Interface mutations in a minibinder against an archaeal pyridoxamine 5'-phosphate oxidase family protein

The target is a pyridoxamine 5'-phosphate oxidase family protein from a Nitrososphaeria archaeon.

Target sequence: MELVKFSKAESEFILKNEVCRLASITPDGKPHVVPICYIYHDGFFYMVTDLGTAKLRNIKNNPEVSVLIDTYKPNKAVLMWGRADVLTEGEEFKEISNLFFKRFYWARMDRWDEGEAALIKFKPVKKVSWGLK

Starting binder sequence: MTLTAKEILALAQRDDLTEEQEKALADGVDVYKERQGLGDVPVEDITPEQAAAIAADSGSLSAEDWQEVFRLYNAYGERNKPRIRRRYWGDP

Modelled complex:
């Protein structure tokens, strides 16, 4: 399945923003949504989170997720559907963790090693947007 | 804007930083670490010899002052873990 292509305006919006809303499905079929920081890298969205959280249990049970990046004034959004994987170790985990450390001061104040956090790797397969050209 | 070493110590001693001041503290510490080739070394892993090198380069704080900066920086990070996790990691 191919990666979604974003317009220039969508890409600029994605790269300018830092927080998305991550929606996942609980084991009993209910919606779960939280705000979470992301990095967009090589066609994937990555998010760091604690081990043992509800969002990780949801994704391990059902990898279908939705991701929304939005602002209020002006009203702009990119809404995406796709699948998420969980990384806790390995070269990709270390590479992406280092991108977080370089980009975000709060990550440097609370660094993590393999096994101390999970990365959610989101692959969008469908998107819609509004307020973007 | 680059903080002086004395300004870094002053910020590190506070309990009530704004997010802008948190960023300034973190970035300021990184500048002095990077000047000594220590950019990839976590603050909690800085040795006394490395703190002395940073002190010799900065000029205005002693090696002991820099060790205190690093201790306070780590304590700040640990104290703020729940807020960082709630704000940036999607917890709870």
């Amino acid at each position: 399945m191919e990666l979604v292509k974003f317009s220039k305006a969508e890409s600029e919006f994605i790269l300018k923003n830092e927080v998305c809303r991550l929606a996942s499905i609980t084991p009993d079929g209910k919606p779960h949504v939280v705000p979470i920081c992301y990095i967009y890298h090589d066609g994937f969205f990555y998010m760091v989170t604690d081990l043992g959280t509800a969002k990780l249990r949801n994704i391990k049970n059902n990898p279908e997720v939705s991701v929304l990046i939005d602002t209020y004034k002006p009203n702009k959004a990119v809404l995406m559907w796709g699948r998420a994987d969980v990384l806790t170790e390995g070269e990709e985990f270390k590479e992406i963790s280092n991108l977080f450390f370089k980009r975000f001061y709060w990550a440097r104040m609370d660094r993590w090693d393999e096994g101390e956090a999970a990365l959610i790797k989101f692959k969008p397969v469908k998107k819609v947007s509004w307020g973007l050209k | 804007m680059t903080l002086t070493a004395k300004e870094i110590l002053a910020l590190a001693q506070r309990d009530d930083l704004t997010e802008e001041q948190e960023k300034a503290l973190a970035d300021g510490v990184d500048v002095y670490k990077e000047r000594q080739g220590l950019g990839d070394v976590p603050v909690e892993d800085i040795t006394p010899e490395q703190a002395a090198a940073i002190a010799a380069d900065s000029g205005s704080l002693s090696a002991e002052d820099w060790q205190e900066v690093f201790r306070l920086y780590n304590a700040y990070g640990e104290r703020n873990k729940p807020r960082i996790r709630r704000r940036y990691w999607g917890d709870p």

All structures and outcomes described here are computed predictions, not experimental measurements.

The first variant, K81R/D91N, is in a word better than the starting design in predicted binding. In the binder's helix 4, R81 keeps the packing and salt bridge that K81 makes with target D110. In the terminal loop, binder D91 hydrogen bonds to target T49 and pairs with target K55, but also sits against the negatively charged target D50. The neutral N91 hydrogen bonds to both D50 and K55. Relief of that repulsion is a plausible source of the gain, although the mutations are not tested separately. This variant becomes the working design.

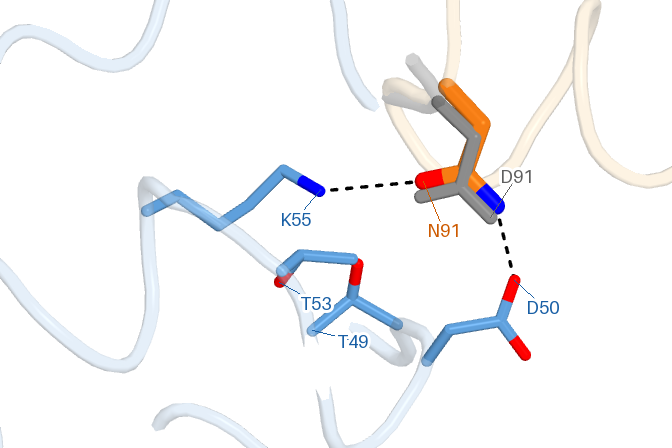
D91N with target T49, D50, T53 and K55; in the close-ups, the old side chain is gray, the new one orange and the target's residues blue. Dashes in these pictures mark polar contacts in a single prediction; the text follows the consensus of the predictions, so the two can differ.

Predicted binding by the A26M/Y88F variant trails that of the working design. In helix 2, M26 extends the alanine's contact with target Y105 to target M109, which binder I84 now also touches. In helix 4, F88 retains the tyrosine's backbone hydrogen bond to target C37 and its packing on target C37 and W106, but has no hydroxyl to bond with Y105. The lost bond or the extra bulk at position 26 may outweigh the added packing. Neither mutation is kept.

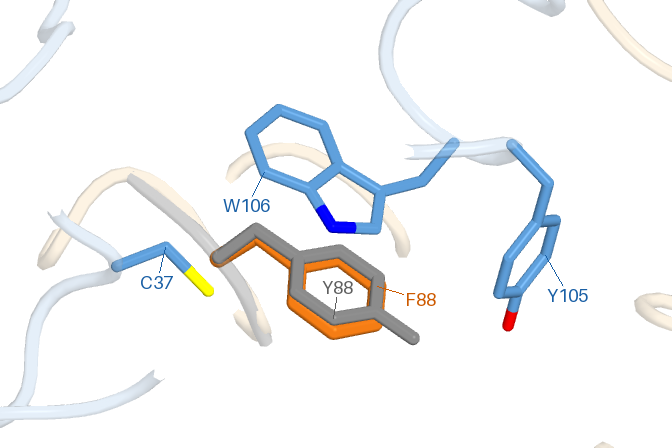
Y88F with target C37, Y105 and W106.

When A26E/G90D is introduced, the complex is predicted to be far weaker, and no reliable binding arrangement emerges. In the working design, binder A26 lies against target Y105, and the backbone of binder G90 hydrogen bonds to target K55. Glutamate would bring a charge against an aromatic surface, while aspartate would restrict the loop's backbone and add an acid in the region of target D50. Either could be responsible, and both are discarded.

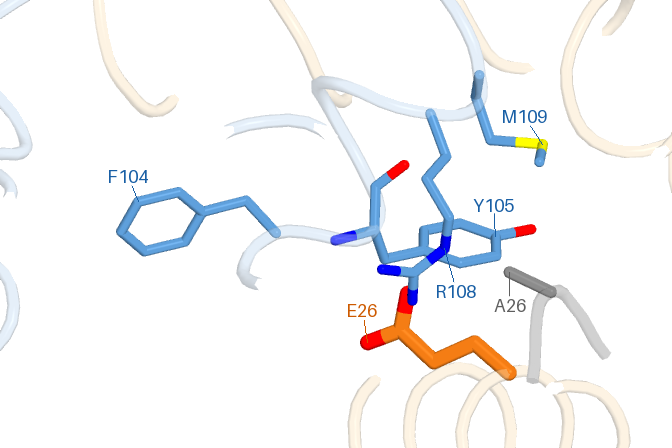
A26E with target F104, Y105, R108 and M109.

Introduced into the working design, Y88N/N91D produces a large loss in predicted binding, with no dependable model of the complex. Asparagine is too small to reproduce the packing of binder Y88 on target C37 and W106, and D91 presumably restores the repulsion with target D50. The starting design docks with D91 present, so that residue alone is unlikely to explain the whole loss. The working design stands.

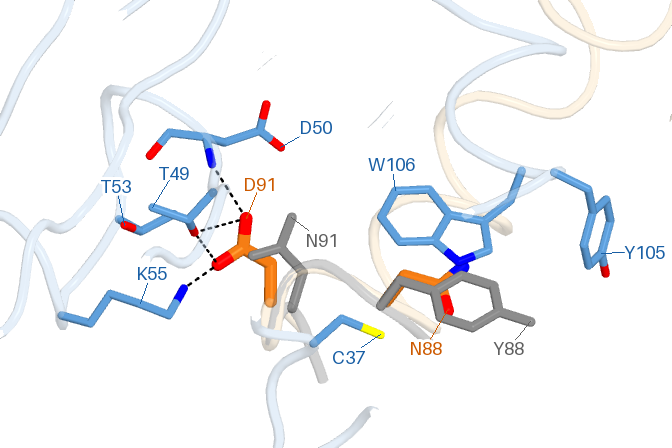
Y88N and N91D with target C37, T49, D50, T53, K55, Y105 and W106.

Grafting K23F/Y88V onto the working design greatly loosens its predicted grip, leaving its placement uncertain. Binder K23 in helix 2 packs on target Y105, and the effect of a ring there cannot be read from this result. Valine at 88 is hydrophobic but short and branched, with neither a flat face for target W106 nor a hydrogen-bonding group. Together with Y88N, this suggests that position 88 needs a ring. The pair is dropped.

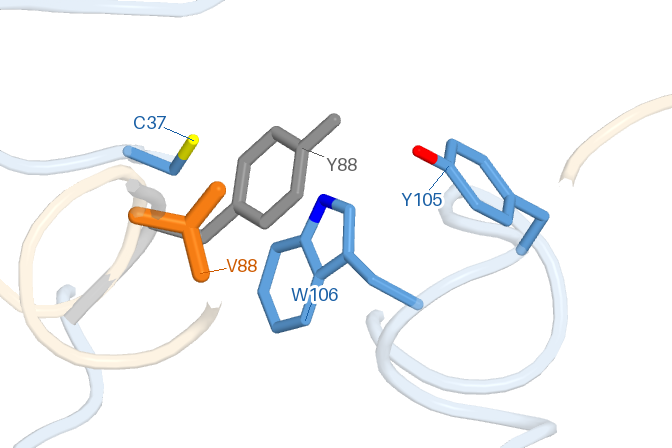
Y88V with target C37, Y105 and W106.

For E22D/N91D, the prediction is a large regression from the working design, again without a credible complex. Binder E22 in helix 2 hydrogen bonds to target Y105 and packs on target Y105 and M109. Aspartate keeps the charge but is one methylene shorter and may not reach. Binder D91 also gives up the amide that suits target D50, so the cost cannot be assigned to one site. Neither mutation is retained.

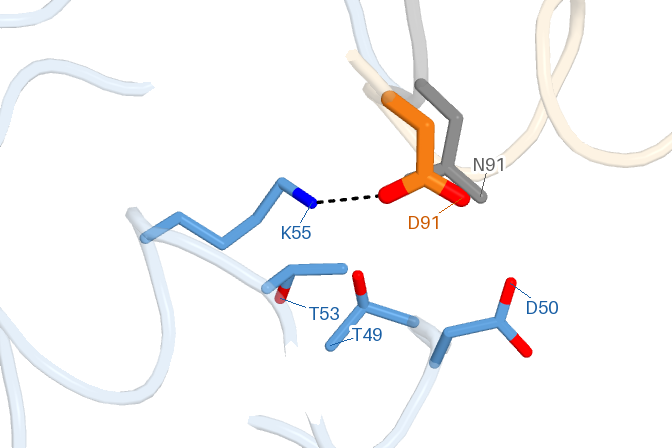
N91D with target T49, D50, T53 and K55.

The predicted result for I84L/Y88H is, in a word, better. Binder H88 preserves the backbone hydrogen bond to target C37 and the packing on target C37 and W106, and exchanges the tyrosine's hydrogen bond to target Y105 for one to W106. One helical turn away, L84 only grazes target W106 and M109, whereas I84 packs on W106. The contacts point toward the compact, polar imidazole ring as the useful change, although leucine's greater helix propensity could contribute. Both mutations enter the working design.

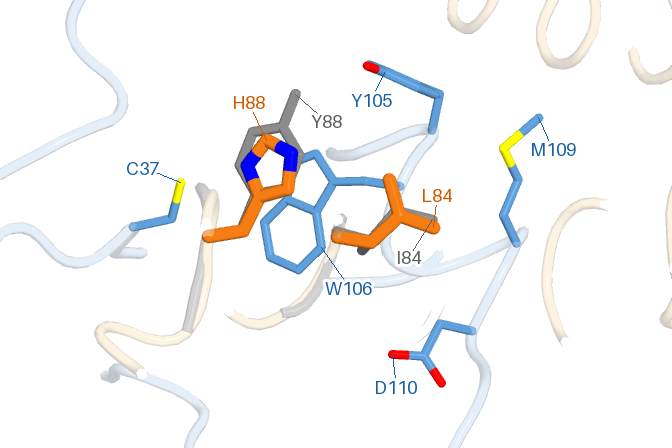
Y88H and I84L with target C37, Y105, W106, M109 and D110.

Binding by the D30F/Y73F variant is predicted to surpass that of the working design. In helix 2, F30 gives up the aspartate's salt bridge with target R108 but still packs on that residue. In helix 4, F73 keeps the tyrosine's contact with target M109 and adds one with R108. Aromatic rings suit both the aliphatic stem and the flat guanidinium group of arginine, which may explain why the salt bridge is dispensable. Elsewhere, binder E22 regains packing on M109, and binder D40 forms a salt bridge with target K102. Both mutations are carried forward.

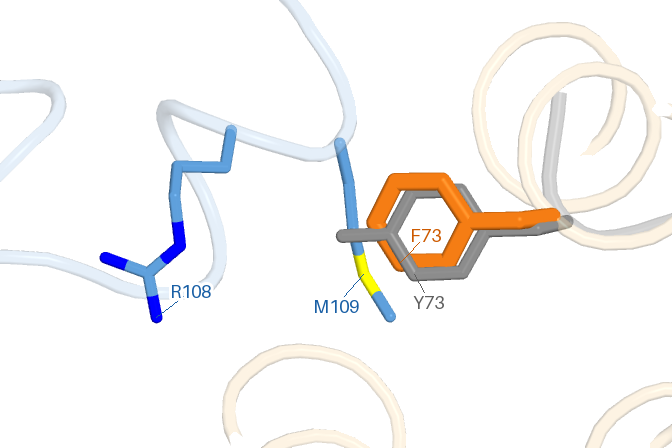
Y73F with target R108 and M109.

With F73Y/R85K, the modelled complex is weaker. Restoring tyrosine at binder position 73 removes the contact with target R108 and leaves that with target M109. In helix 4, binder R85 bridges target D50 and D110, whereas K85 pairs only with D50, probably because a single amino group cannot span the two acids as a guanidinium can. New packing of binder L84 on target W106 evidently does not compensate, and the working design is unchanged.

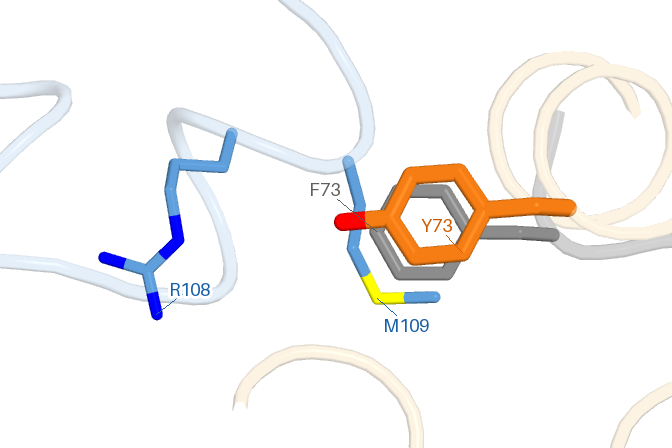
F73Y with target R108 and M109.

In the working design, E22D/R85V produces a large predicted loss, and the binder finds no well-defined position. Valine at 85 cannot form either salt bridge to target D50 and D110, and it is less favorable in a helix. The shorter D22 may also forfeit contacts with target Y105 and M109. Both variants containing E22D fare badly, but each carries a second suspect mutation. This pair is also rejected.

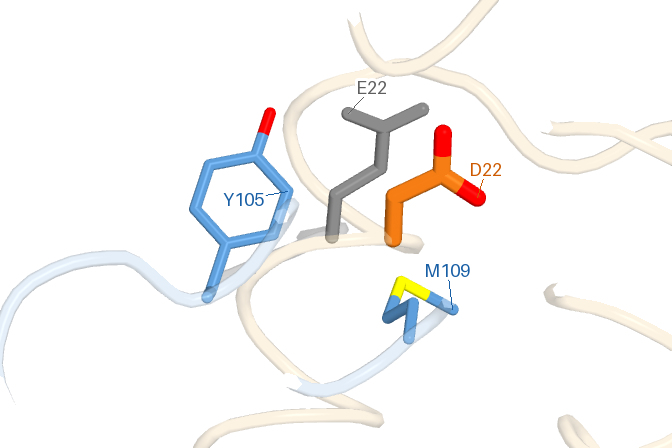
E22D with target Y105 and M109.

Grafting on A26S/L84I leaves the predicted grip about the same. Binder S26 still packs on target Y105 and adds hydrogen bonds to that residue's backbone and to target R108, but loses the alanine's packing on target M109. Binder I84, like L84, makes only marginal contact with target W106 and M109, and also brushes target D110. Serine appears small enough to fit, with polar gains perhaps offsetting lost packing. The working design keeps A26 and L84.

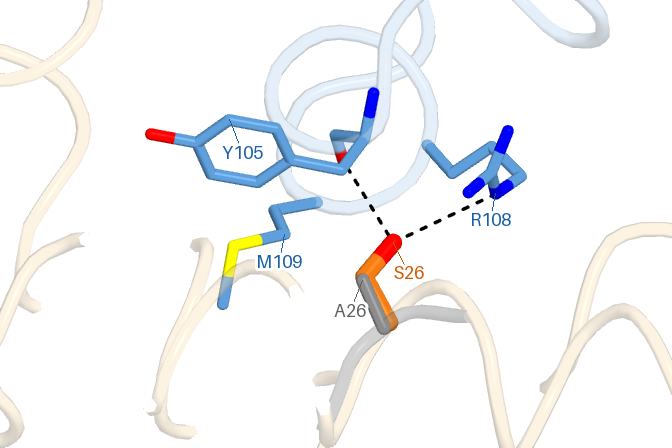
A26S with target Y105, R108 and M109.

A26R/N91D registers as a large predicted regression, with no trustworthy docking. Arginine would place a long, positive side chain where binder A26 fits against target Y105 and M109, close to the positive target R108. Binder D91 would replace the hydrogen bond from N91 to target D50 with a meeting of like charges. N91D has now accompanied a severe loss alongside three different partners, which implicates it without isolating it. Both mutations are discarded.

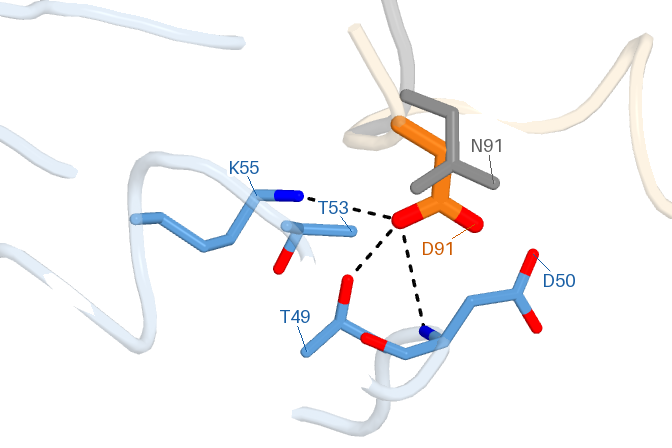
N91D with target T49, D50, T53 and K55.

E19V/R85W is best summarized as far worse in predicted binding. Binder position 19, in helix 2, is peripheral to target Y105 with either side chain. Binder W85 trades both salt bridges for a hydrogen bond to target D110 and packing on target V48, T49, D50 and W112, a surface that binder W89 already uses. W89 loses its backbone hydrogen bond to T49 and its packing on D50, and binder H88 stops packing on target C37. The added indole seems to crowd these residues, despite a new hydrogen bond from binder R87 to Y105. The variant is set aside.

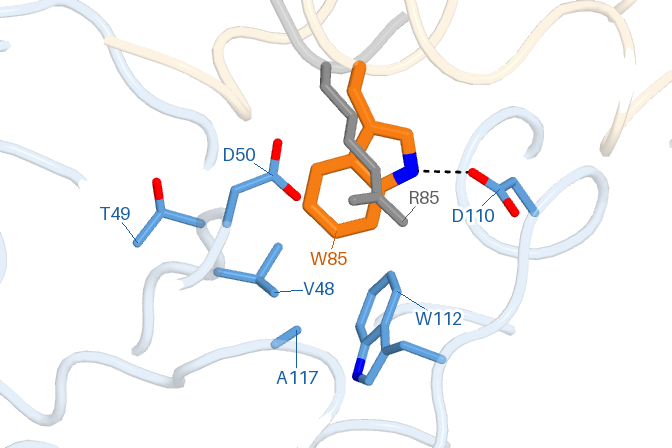
R85W with target V48, T49, D50, D110, W112 and A117.

Predicted binding by G39E/Y76F falls short of the working design's. Binder E39, in a loop, gains a backbone hydrogen bond to target R111, which glycine scarcely contacts. In helix 4, F76 packs on target M109 as tyrosine does. These local contacts do not explain the decline, but binder E22 loses its packing on M109 and binder D40 its salt bridge with target K102, suggesting a small rearrangement. Neither mutation is adopted.

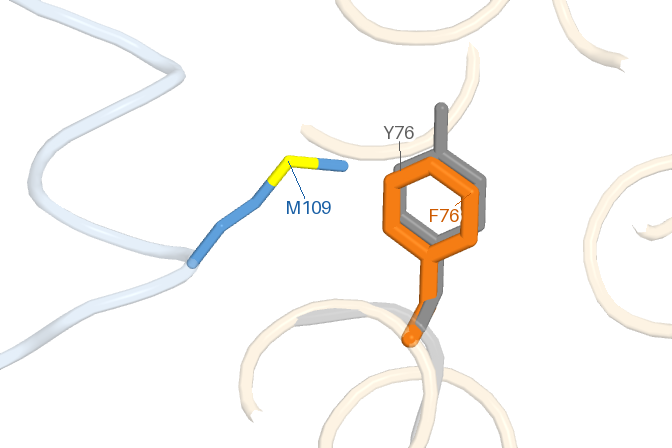
Y76F with target M109.

When F30A/L84I is introduced, the predicted complex is weaker. Binder A30 hardly reaches target R108, on which F30 packs, while I84 packs more fully than L84 on target W106 and M109. Because L84I also appears in the neutral A26S/L84I variant, loss of the ring at position 30 is the likelier cause. F30 and L84 remain.

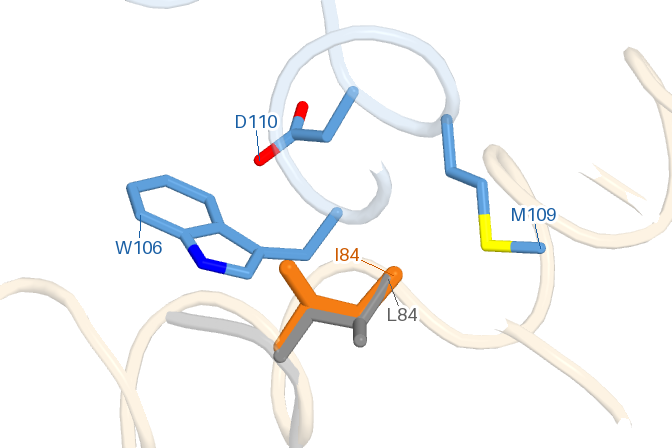
L84I with target W106, M109 and D110.

Introducing E22L/R85N produces a large loss in predicted binding and shifts the binder on the target. L22 keeps the contact with target M109 but loses those with target Y105, and N85 replaces two salt bridges with a hydrogen bond to target D110. Binder F73 leaves target R108, binder Y76 leaves M109, and binder H88 loses its backbone bond to target C37. New contacts from binder E19, F30 and R86 do not make up the difference. One or both of the replaced residues probably help hold the binder in register, and both are preserved.

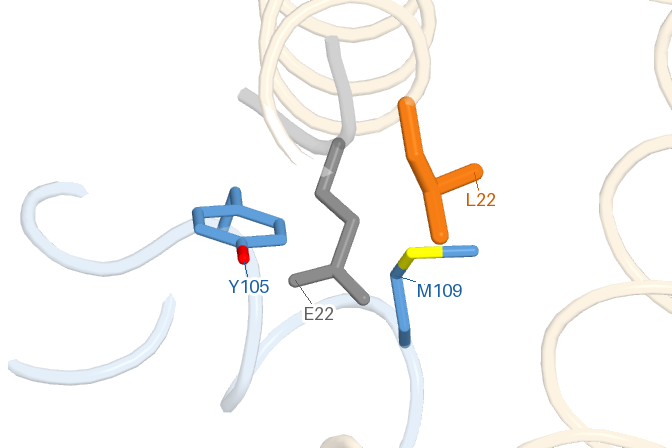
E22L with target Y105 and M109.

Adding E19G/R85I sharply loosens the modelled grip, and no convincing complex results. Binder E19 makes little contact with target Y105, although glycine could destabilize helix 2. Isoleucine at 85 offers no charge to target D50 and D110. Every replacement of binder R85 so far accompanies a loss, which is mildest when lysine preserves the charge. The working design is retained.

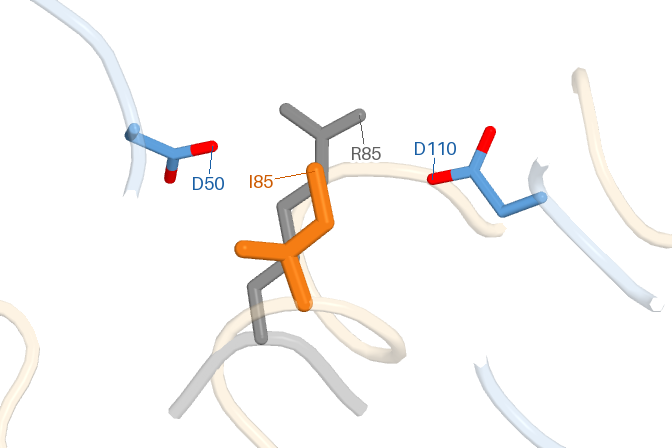
R85I with target D50 and D110.

For A26V/Y76F, the computed outcome is a large regression. Binder V26 adds target R108 to the alanine's contacts with target Y105 and M109, and F76 still packs on M109. As with G39E/Y76F, binder E22 loses M109 and binder D40 loses target K102, which hints that the shared Y76F is responsible for those changes. Repulsion between binder K33 and target R111 also disappears, without rescuing the variant. The larger decline here may reflect a branched side chain fitting poorly at helical position 26. Neither mutation is kept.

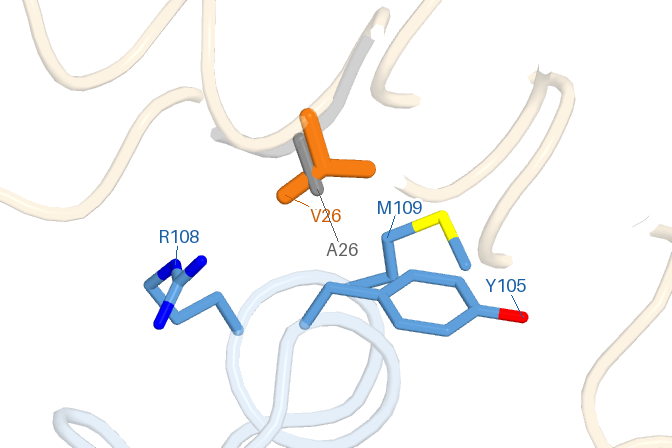
A26V with target Y105, R108 and M109.

The best design overall carries D30F/Y73F/K81R/I84L/Y88H/D91N. Its predicted binding is far better than that of the starting design, and its interface is modelled with confidence.

Final binder sequence: MTLTAKEILALAQRDDLTEEQEKALADGVFVYKERQGLGDVPVEDITPEQAAAIAADSGSLSAEDWQEVFRLFNAYGERNRPRLRRRHWGNP

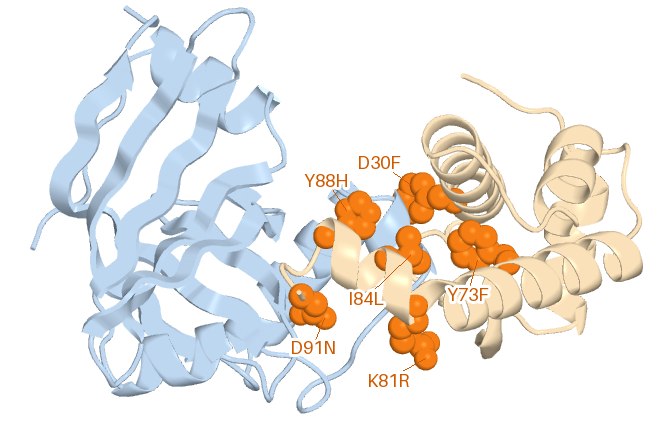
The whole final complex, with the target in pale blue, the binder in pale orange and the side chains that differ from the start as orange spheres.

The predictions favor a binder that covers the target's helical Y105, R108 and M109 patch while pairing with its nearby acids. On the patch, they favor glutamate at binder position 22, a small alanine or serine at 26, phenylalanine at 30 and 73, and tyrosine at 76, supported by salt bridges from binder D27 to target R108 and binder D40 to target K102. Arginine suits position 81 beside target D110, and especially position 85, where it spans target D50 and D110. Position 84 accepts leucine or isoleucine, and 88 does best with a hydrogen-bonding ring such as histidine against target C37 and W106. In the terminal loop, W89, never varied, packs on target V48, T49, D50, W112 and A117, the G90 backbone bonds to target K55, and a neutral amide at 91 suits D50.

The predictions disfavor an acid at binder position 91, bulk or charge at 26, a shorter or nonpolar side chain at 22, loss of the ring at 30 or 88, loss of the hydroxyl at 76, and any tested replacement of R85. Because every variant changes two residues, these preferences are inferences, best supported where several variants agree.